# Antibody Fv variants against human scavenger receptor cysteine-rich type 1 protein M160

Target, the M160 SRCR domain: LRLVGAHSPCYGRLEVKYQGEWGTVCHDRWSTRNAAVVCKQLGCGKPLHVFGMTYFKEASGPIWLDDVSCIGNESNIWDCEHSGWGKHNCVHREDVIVTCS

Starting Fv, with heavy (HC) and light (LC) chains each numbered sequentially: VH: QVQLVQSGAEVKKPGASVKVSCKASGYTITYYYMEWVRQAPRQGLEWMGEINFAIGRVRLNQKFKDRVTMTRDTSTSTVYMELSSLRSEDTAVYYCARDDKKGMLDYWGQGTLVTVSS VL: DIVMTQTPLSLSVTPGQPASISCRSSQSLLDFNGFIKLYWYLHKPGQPPQLLIYEVSNRASGVPDRFSGSGSGTDFTLKISRVEAEDVGVYYCMQFLENLRTFGGGTKVEIK

Structure prediction before any mutation:
């Protein structure tokens, strides 16, 4: 799990590694609880809103997770319910961005 | 072409349950959520909840949490909404509507009138 | 819960004249990824509701360009530049922040 595209490991586009390859996570039904699991997994504090235009270069590659639905106590984001690895209806403009504090 | 076809009108007594079906066709149903929205006489639209067709996950408006069950049958591409412990104020037209996972309710069923009377 | 307040409750319009409908939310509708989760629907007599506008200002497929949406923060507006007879019905705004939906109370548009 990593946040990429900025000068902090606690801010950026969410990526997860699956079968040796880094891929992104789609924003469909993304929630504050999901963001909290990510920030906790990274040791990066609590989630913050992303406001205004945030410029990240679009990823190229797989989208690994969609419809992620965390309870909030999961150790890893992929332990939350989701639609299955690589199963999505998304494009990279819909990649999750997370800001932690 | 996208179609959502709902079951027919129902008349129920207070305390009973009703189960409304919504059969989907004309699209890849696993890429979409099914939403349920109702409208009581002379009232606005009220969201009841949703089901992710692919995995069966349900999210409900808290108002209905204890009285609504949503299920789906993948073999018939059909979603069901069951409302229990019916009251007269549950008299409404109940709609299913498709969500492309982005928040748009782009196609709606024809509606199912449920009348609750003694 | 996010409360959605629409004004006016009803609007009587001469054909060909403009109409404007206001929708106010009790809090900002900006999601964690920067999208504003505000939608408009039209419920015509004898038909199910139909989507008009998504994410504030984007017209849904098949919606005439006389419909436009705007707004920011908590204040949103749907405009019809020239009302036609087929535009009669009840207009609803809807929010979809944090995966919950709330509709406004509706604005009835009639031809006089």
């Amino acid at each position: 799990l990593r946040l990429v595209g900025a000068h902090s490991p606690c801010y950026g586009r969410l990526e997860v590694k699956y079968q040796g390859e880094w891929g992104t996570v789609c924003h469909d039904r993304w929630s504050t609880r999901n963001a909290a699991v990510v920030c906790k997994q990274l040791g990066c504090g609590k989630p913050l809103h992303v406001f205004g235009m945030t410029y990240f270069k679009e990823a190229s590659g797989p989208i690994w997770l969609d419809d992620v639905s965390c309870i909030g106590n999961e150790s890893n984001i992929w332990d939350c319910e989701h639609s299955g690895w690589g199963k999505h209806n998304c494009v990279h403009r819909e990649d999750v961005i997370v800001t932690c504090s | 072409q996208v179609q959502l076809v709902q079951s027919g009108a129902e008349v129920k007594k207070p305390g009973a349950s009703v189960k409304v079906s919504c059969k989907a066709s004309g699209y890849t149903i696993t890429y979409y959520y099914m939403e349920w929205v109702r409208q009581a006489p002379r009232q606005g639209l009220e969201w009841m909840g949703e089901i992710n067709f692919a995995i069966g996950r349900v999210r409900l408006n808290q108002k209905f949490k204890d009285r609504v069950t949503m299920t789906r049958d993948t073999s018939t591409s059909t979603v069901y909404m069951e409302l229990s412990s019916l009251r007269s104020e549950d008299t409404a037209v109940y709609y299913c509507a498709r969500d492309d996972k982005k928040g748009m309710l782009d196609y709606w069923g024809q509606g199912t009138l449920v009348t609750v009377s003694s | 819960d996010i409360v959605m307040t629409q004004t006016p409750l009803s609007l009587s319009v001469t054909p060909g004249q403009p109409a404007s409908i206001s929708c106010r939310s009790s809090q900002s509708l900006l999601d964690f990824n920067g999208f504003i989760k505000l939608y408009w629907y039209l419920h015509k007599p004898g038909q199910p509701p139909q989507l008009l506008i998504y994410e504030v200002s984007n017209r849904a497929s098949g919606v005439p360009d006389r419909f436009s949406g705007s707004g920011s923060g908590t204040d949103f507006t749907l405009k019809i530049s020239r009302v036609e007879a087929e535009d009669v019905g009840v207009y609803y705004c809807m929010q979809f922040l944090e995966n919950l939906r709330t509709f406004g109370g509706g604005t009835k548009v009639e031809i006089k």

Every structure and binding outcome here comes from computation rather than experiment.

## 1. HC K102T, LC N33D

HC Lys102 forms salt bridges with target Asp28 and Glu94, while LC Asn33 touches target His27 and Asp95. Computed binding goes up slightly, and this variant becomes the parent, the design on which further edits are made. Both positions lose their partners, but the Fv shifts, and HC Thr30 and Asn52 gain hydrogen bonds to target Asn89 and Asp67, respectively. This repositioning may explain the gain.

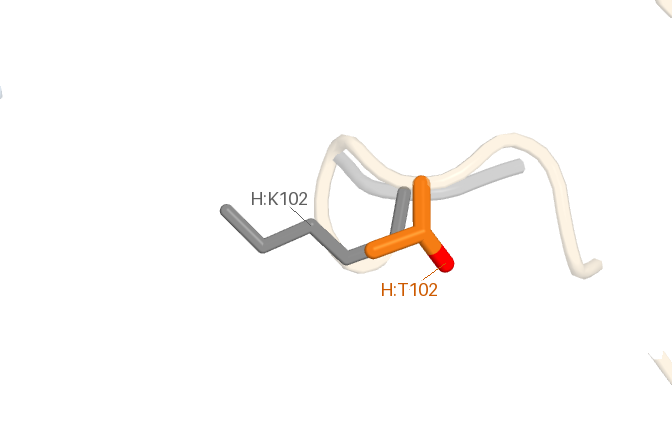
HC K102T, with the old binder overlaid on the new pose (old side chain gray, new orange; target residues, blue in close-ups, are too distant to appear). These views use one predicted model apiece and draw its polar contacts as dashes; the discussion ignores those that don't recur across predictions.

## 2. HC A54S, HC I55Y, LC F32Q

HC Ala54 touches target Asn89, HC Ile55 meets target Asp67 and Ser83, and LC Phe32 covers target Ala35 and Pro47–His49. The edits are predicted to be harmless, and the parent stays. HC Tyr55 hydrogen-bonds to target Asp66 and Asp67, and LC Gln32 to target Thr32, perhaps only offsetting lost nonpolar packing.

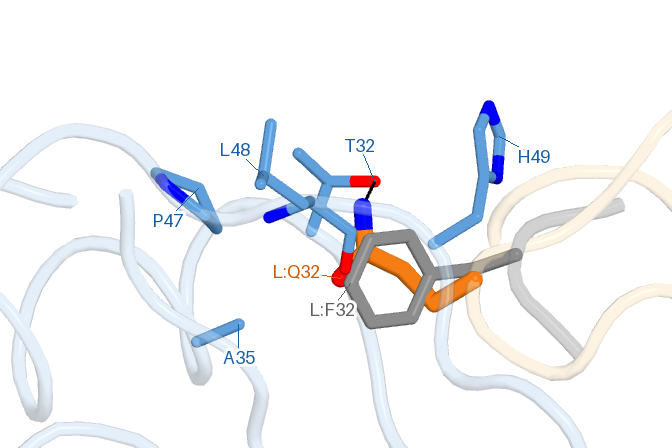
LC F32Q beside target Thr32, Ala35 and Pro47–His49.

## 3. LC D33Y, LC R101A

LC Asp33 grazes target Val50, and LC Arg101 lies near the similarly charged target Arg29. The pair is predicted to be severely damaging and is discarded. LC Tyr33 rests against target His27, Trp30 and Val50, while LC Ala101 has no lasting partner. The arginine may support the site despite its charge, or the tyrosine may displace neighbouring contacts.

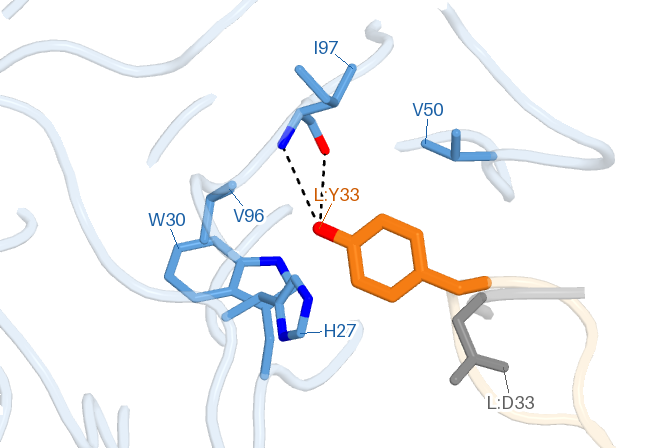
LC D33Y among target His27, Trp30, Val50 and Ile97.

## 4. HC A54L, LC E98H

HC Ala54 contacts target Asn89, while LC Glu98 hydrogen-bonds to target Thr32 and pairs with target Arg33. The modelled interaction gets weaker, so the parent stays. HC Leu54 reaches target His88, but LC His98 disengages. Losing the bond to target Thr32 or crowding HC position 54 could be responsible.

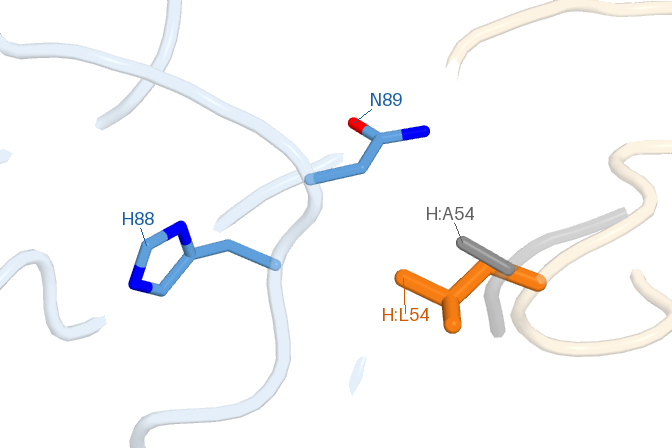
HC A54L beside target His88 and Asn89.

## 5. LC F32L, LC R101I

LC Phe32 lies against target Ala35 and Pro47–His49, and LC Arg101 neighbours target Arg29. Computed binding goes down, and neither edit is kept. LC Leu32 meets target Thr32, His49 and Val50, whereas LC Ile101 makes no persistent contact. Together with variant 3, this suggests that LC Arg101 has a role its target contacts do not reveal.

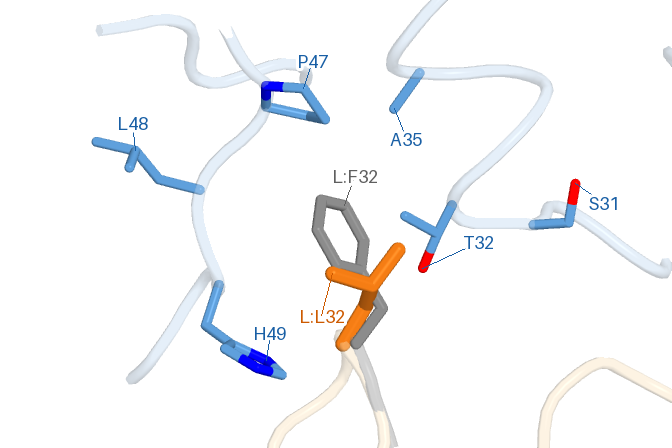
LC F32L near target Thr32, Ala35 and His49.

## 6. HC R59W, HC K101T, LC E98D

HC Arg59 touches target Arg29, HC Lys101 bridges target Asp28 and Glu94, and LC Glu98 engages target Thr32 and Arg33. The combination is predicted to destabilize the complex greatly and is dropped. The Fv cannot be placed reliably, so its new contacts are unknown. Removing the lysine's charge from an acidic patch is one plausible cause.

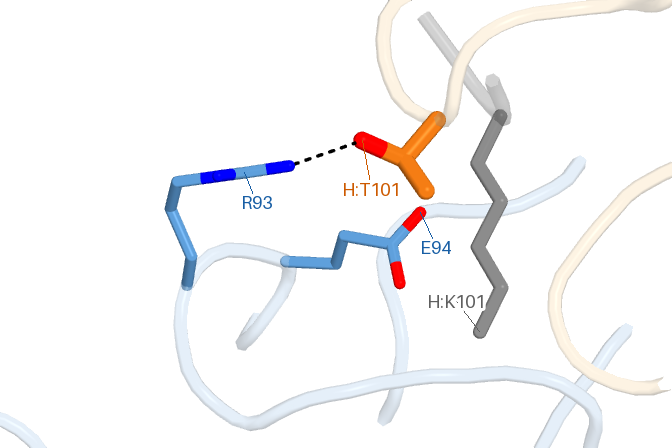
HC K101T near target Arg93 and Glu94, with the old binder overlaid on the new pose.

## 7. HC Y31R, HC I55T, LC F32L

HC Tyr31 skims target Asn89, HC Ile55 touches target Asp67 and Ser83, and LC Phe32 covers target Pro47–His49. These edits are predicted to be tolerated, without displacing the parent. HC Arg31 pairs with target Glu94, and HC Thr55 hydrogen-bonds to target Asp67 and Ser83. Packing lost by HC Tyr33 and Arg59 may cancel these gains.

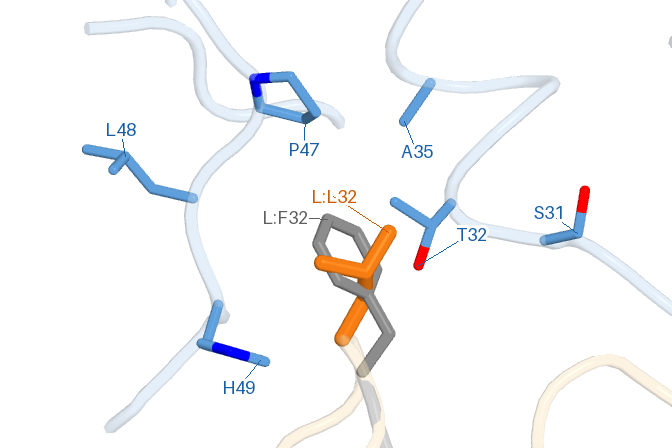
LC F32L with target Ser31, Thr32 and Pro47–His49.

## 8. HC Y33D, HC R57H

HC Tyr33 lies against target Arg29 and hydrogen-bonds to target Asp67, while HC Arg57 pairs with target Glu81. Computed binding goes down sharply, and the parent is retained. No dependable arrangement emerges. An aspartate probably sacrifices aromatic packing and repels target Asp67, although the histidine may contribute.

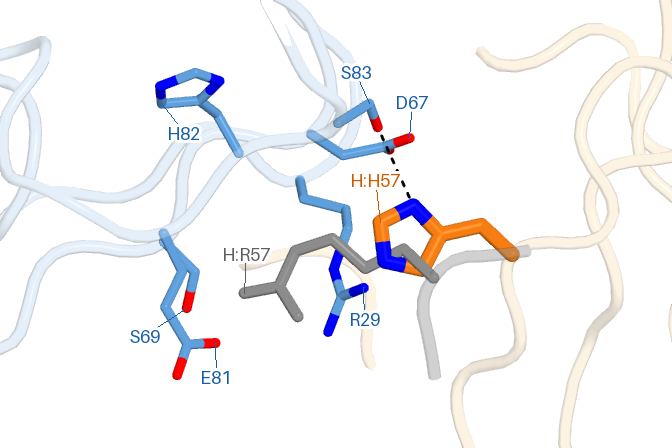
HC R57H near target Asp67, Ser69 and Glu81–Ser83.

## 9. HC R59Q, LC D31Q

HC Arg59 presses against the positively charged target Arg29, and LC Asp31 brushes target His49. The modelled interaction holds level, so the parent stays. HC Gln59 only grazes target Ser69, and the LC Gln31 backbone bonds to target His49. Relief of repulsion may be balanced by lost packing.

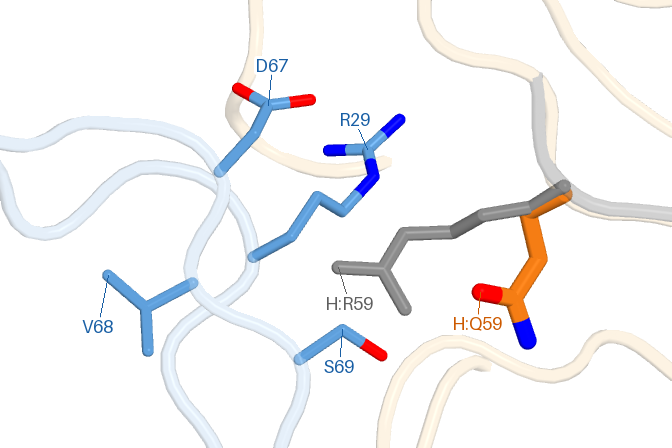
HC R59Q beside target Arg29 and Asp67–Ser69.

## 10. HC I55T, LC F32L

HC Ile55 contacts target Asp67 and Ser83, and LC Phe32 contacts target Ala35 and Pro47–His49. The pair is predicted to be slightly harmful and is set aside. HC Thr55 gains hydrogen bonds, but HC Tyr33 and Arg59 again lose packing. Variant 7 differs only by HC Y31R, suggesting a small benefit from that arginine's reach to target Asn89 and Glu94.

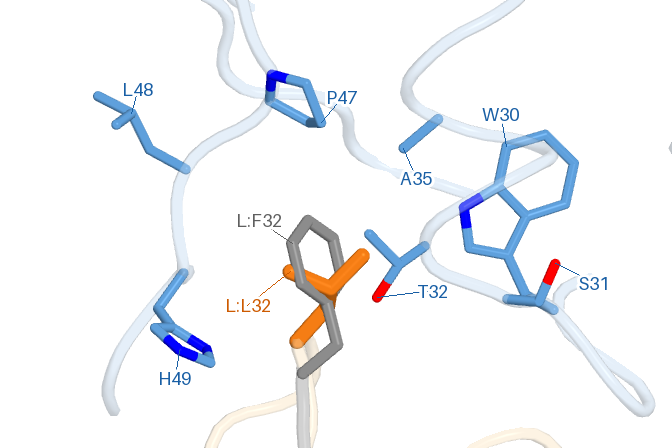
LC F32L near target Trp30–Thr32 and Pro47–His49.

## 11. HC Y31W, HC A54G, HC T102R

HC Tyr31 grazes target Asn89, HC Ala54 rests against it, and HC Thr102 has no regular partner. The edits are predicted to be advantageous, and this variant becomes the parent. HC Trp31 spreads over target Asn89, Cys90 and Val91, HC Asn52 gains a bond to target Asn89, and HC Arg102 stays unengaged. The broader ring may cover this loop better while glycine makes room, though no edit is tested alone.

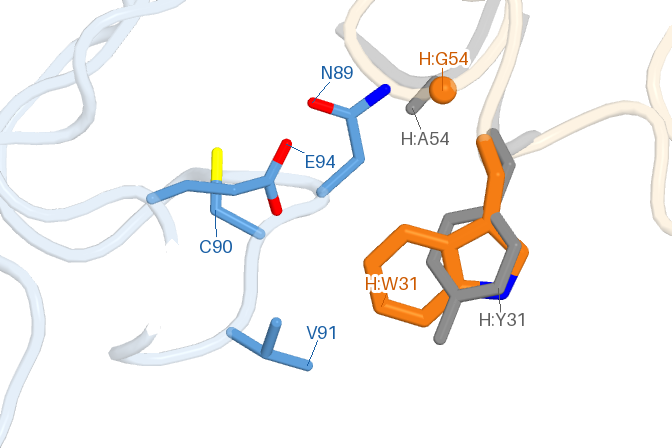
HC Y31W and A54G with target Asn89–Val91 and Glu94.

## 12. HC R57Y, HC D100H, LC F32L

HC Arg57 engages target Asp67, Glu81 and His82, HC Asp100 has no stable contact, and LC Phe32 now touches target Trp30, Ser31 and Val50. The modelled interaction gets slightly weaker, and the parent stays. HC Tyr57 replaces the salt bridge to target Glu81 with a hydrogen bond. HC His100 remains unengaged, but neighbouring HC Lys101 loses its backbone bond to target Arg29. Several small losses may add up.

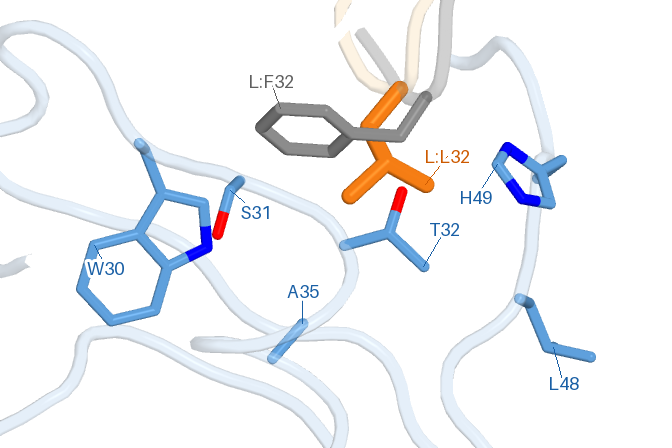
LC F32L beside target Trp30–Thr32 and His49.

## 13. HC I55T, HC R57Y

HC Ile55 touches target Asp67, Ser83 and His88, and HC Arg57 pairs with target Glu81. Computed binding is essentially unchanged, and neither edit is adopted. HC Thr55 hydrogen-bonds to target Asp67 and Ser83, while HC Tyr57 keeps the arginine's packing and bonds to target Glu81. Hydroxyl groups appear to be adequate substitutes on this polar surface.

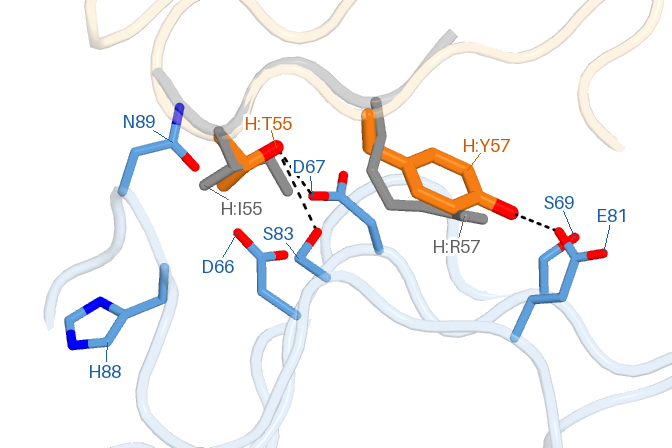
HC I55T and R57Y with target Asp67, Glu81, Ser83 and His88.

## 14. HC R57Y, LC F32L, LC E98D

HC Arg57 pairs with target Glu81, LC Phe32 touches target Trp30 and Ser31, and LC Glu98 engages target Thr32 and Arg33. The set is predicted to be harmless, leaving the parent in place. HC Tyr57 bonds to target Glu81, and LC Asp98 keeps hold of target Thr32 without the salt bridge. The hydrogen bonding therefore seems the more important role of LC position 98.

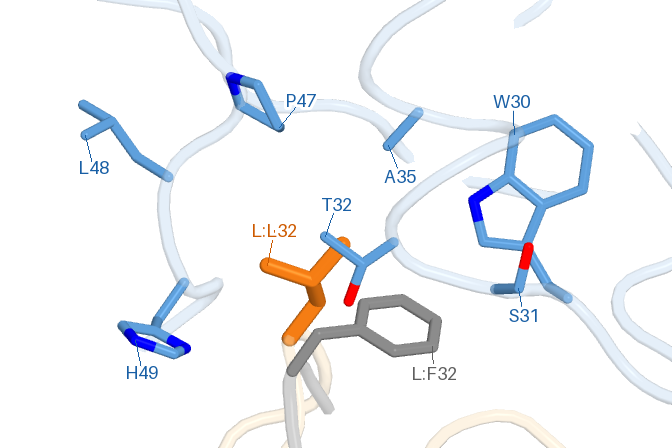
LC F32L among target Trp30–Thr32, Ala35 and His49.

## 15. HC I55T, LC F32L

In the current parent, HC Ile55 meets target Asp67, Ser83 and His88, and LC Phe32 meets target Trp30 and Ser31. Both edits together are predicted to be tolerated, but are not kept. HC Thr55 adds hydrogen bonds, and LC Leu32 preserves the backbone bond to target Val50. The small cost in variant 10 apparently depends on the surrounding residues.

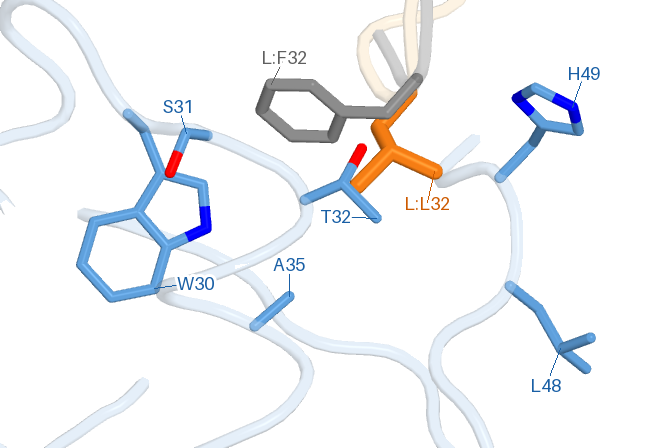
LC F32L with target Trp30–Thr32, Leu48 and His49.

## 16. HC T30K, LC D31Q

HC Thr30 and LC Asp31 bond through their backbones to target Asn89 and His49, respectively. The pair is predicted to be slightly helpful and becomes the parent. HC Lys30 keeps its backbone bond, LC Gln31 only brushes the target, and LC Phe32 moves from target Trp30 to His49. These contacts do not clearly explain the gain.

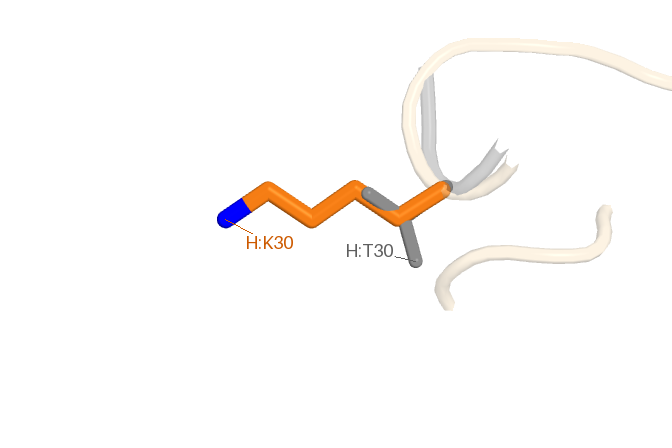
HC T30K, with no target residue near enough to draw.

## 17. HC I55T, HC R57Y, LC K37Y

HC Ile55 and Arg57 cover target Asp67, Glu81–Ser83 and His88, while LC Lys37 has no consistent partner. Computed binding stays about level, and the parent remains. HC Thr55 and Tyr57 hydrogen-bond to the same surface, and LC Tyr37 stays unengaged, suggesting another even exchange.

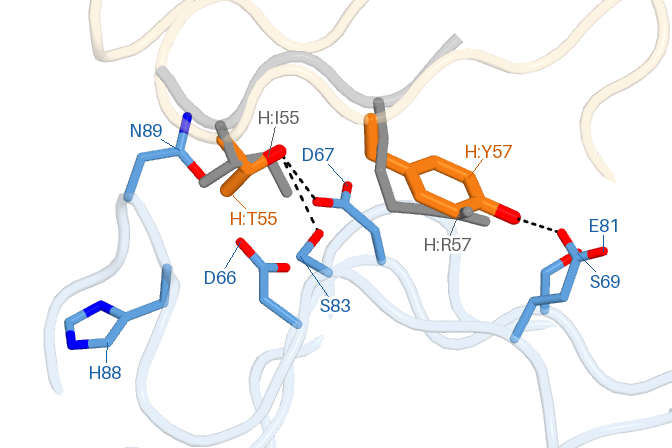
HC I55T and R57Y near target Asp67, Glu81 and Ser83.

## 18. HC W31M, HC Y33D

HC Trp31 covers target Asn89 and Cys90, and HC Tyr33 contacts target Arg29 and Asp67. The modelled interaction gets much weaker, and the variant is discarded. Its placement is too uncertain to assign contacts. HC Y33D, shared with variant 8, is the likelier cause, although losing the tryptophan may matter too.

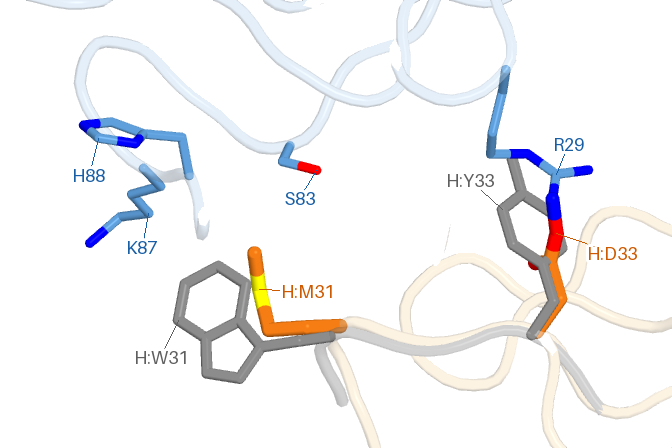
HC W31M and Y33D near target Arg29, Ser83, Lys87 and His88, with the old binder overlaid on the new pose.

## 19. HC Y33N, LC F96Q

HC Tyr33 and LC Phe96 both lie against target Arg29. Replacing them is predicted to be highly damaging, so the parent stands. No trustworthy binding geometry results. Aromatic rings interact favorably with arginine's flat, charged group, and amides probably cannot replace them.

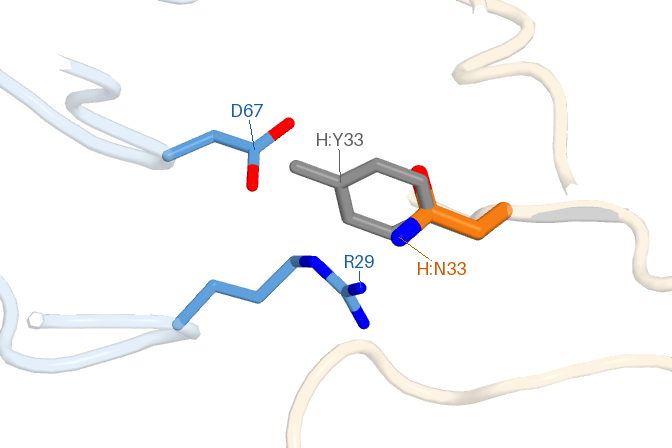
HC Y33N near target Arg29 and Asp67, with the old binder overlaid on the new pose.

## What the predictions favor

Variant 16 is the best overall, with computed binding far above the start and a moderately confident interface. It carries HC T30K, Y31W, A54G and K102R (by way of threonine), plus LC D31Q and N33D.

Final sequence: VH: QVQLVQSGAEVKKPGASVKVSCKASGYTIKWYYMEWVRQAPRQGLEWMGEINFGIGRVRLNQKFKDRVTMTRDTSTSTVYMELSSLRSEDTAVYYCARDDKRGMLDYWGQGTLVTVSS VL: DIVMTQTPLSLSVTPGQPASISCRSSQSLLQFDGFIKLYWYLHKPGQPPQLLIYEVSNRASGVPDRFSGSGSGTDFTLKISRVEAEDVGVYYCMQFLENLRTFGGGTKVEIK

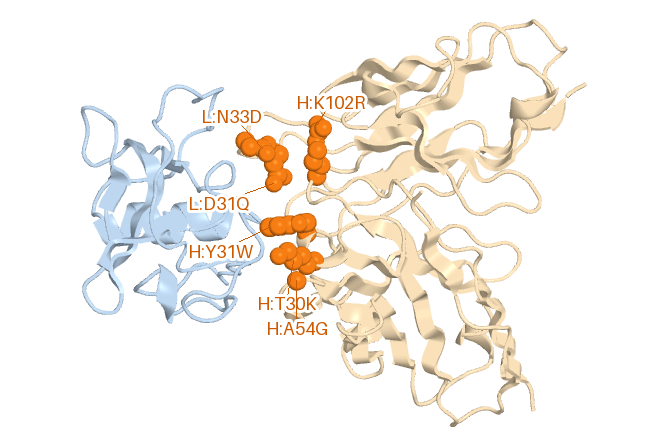
The final complex, with the target pale blue, the binder pale orange and side chains that differ from the start as orange spheres.

The predictions favor enclosing target Arg29 with acidic side chains (HC Glu35, Glu50 and Asp99, none of them edited) and aromatic rings (HC Tyr33 and LC Phe96). Nearby, they favor a positive HC Lys101 against target Asp28 and Glu94, and a broad ring at HC 31 with a small residue at HC 54 around target Asn89. Either glutamate or aspartate at LC 98 can hydrogen-bond to target Thr32.

Other positions are more permissive. HC 55 accepts isoleucine, threonine or tyrosine, HC 57 arginine or tyrosine, and LC 32 phenylalanine, leucine or glutamine, with extra hydrogen bonds bringing no clear predicted gain.

Because the edits come in groups, individual roles remain inferences. The predictions argue most against replacing the rings around target Arg29 with small polar residues, removing the charge of HC Lys101, or exchanging LC Arg101 for a nonpolar residue merely because it sits near a like charge.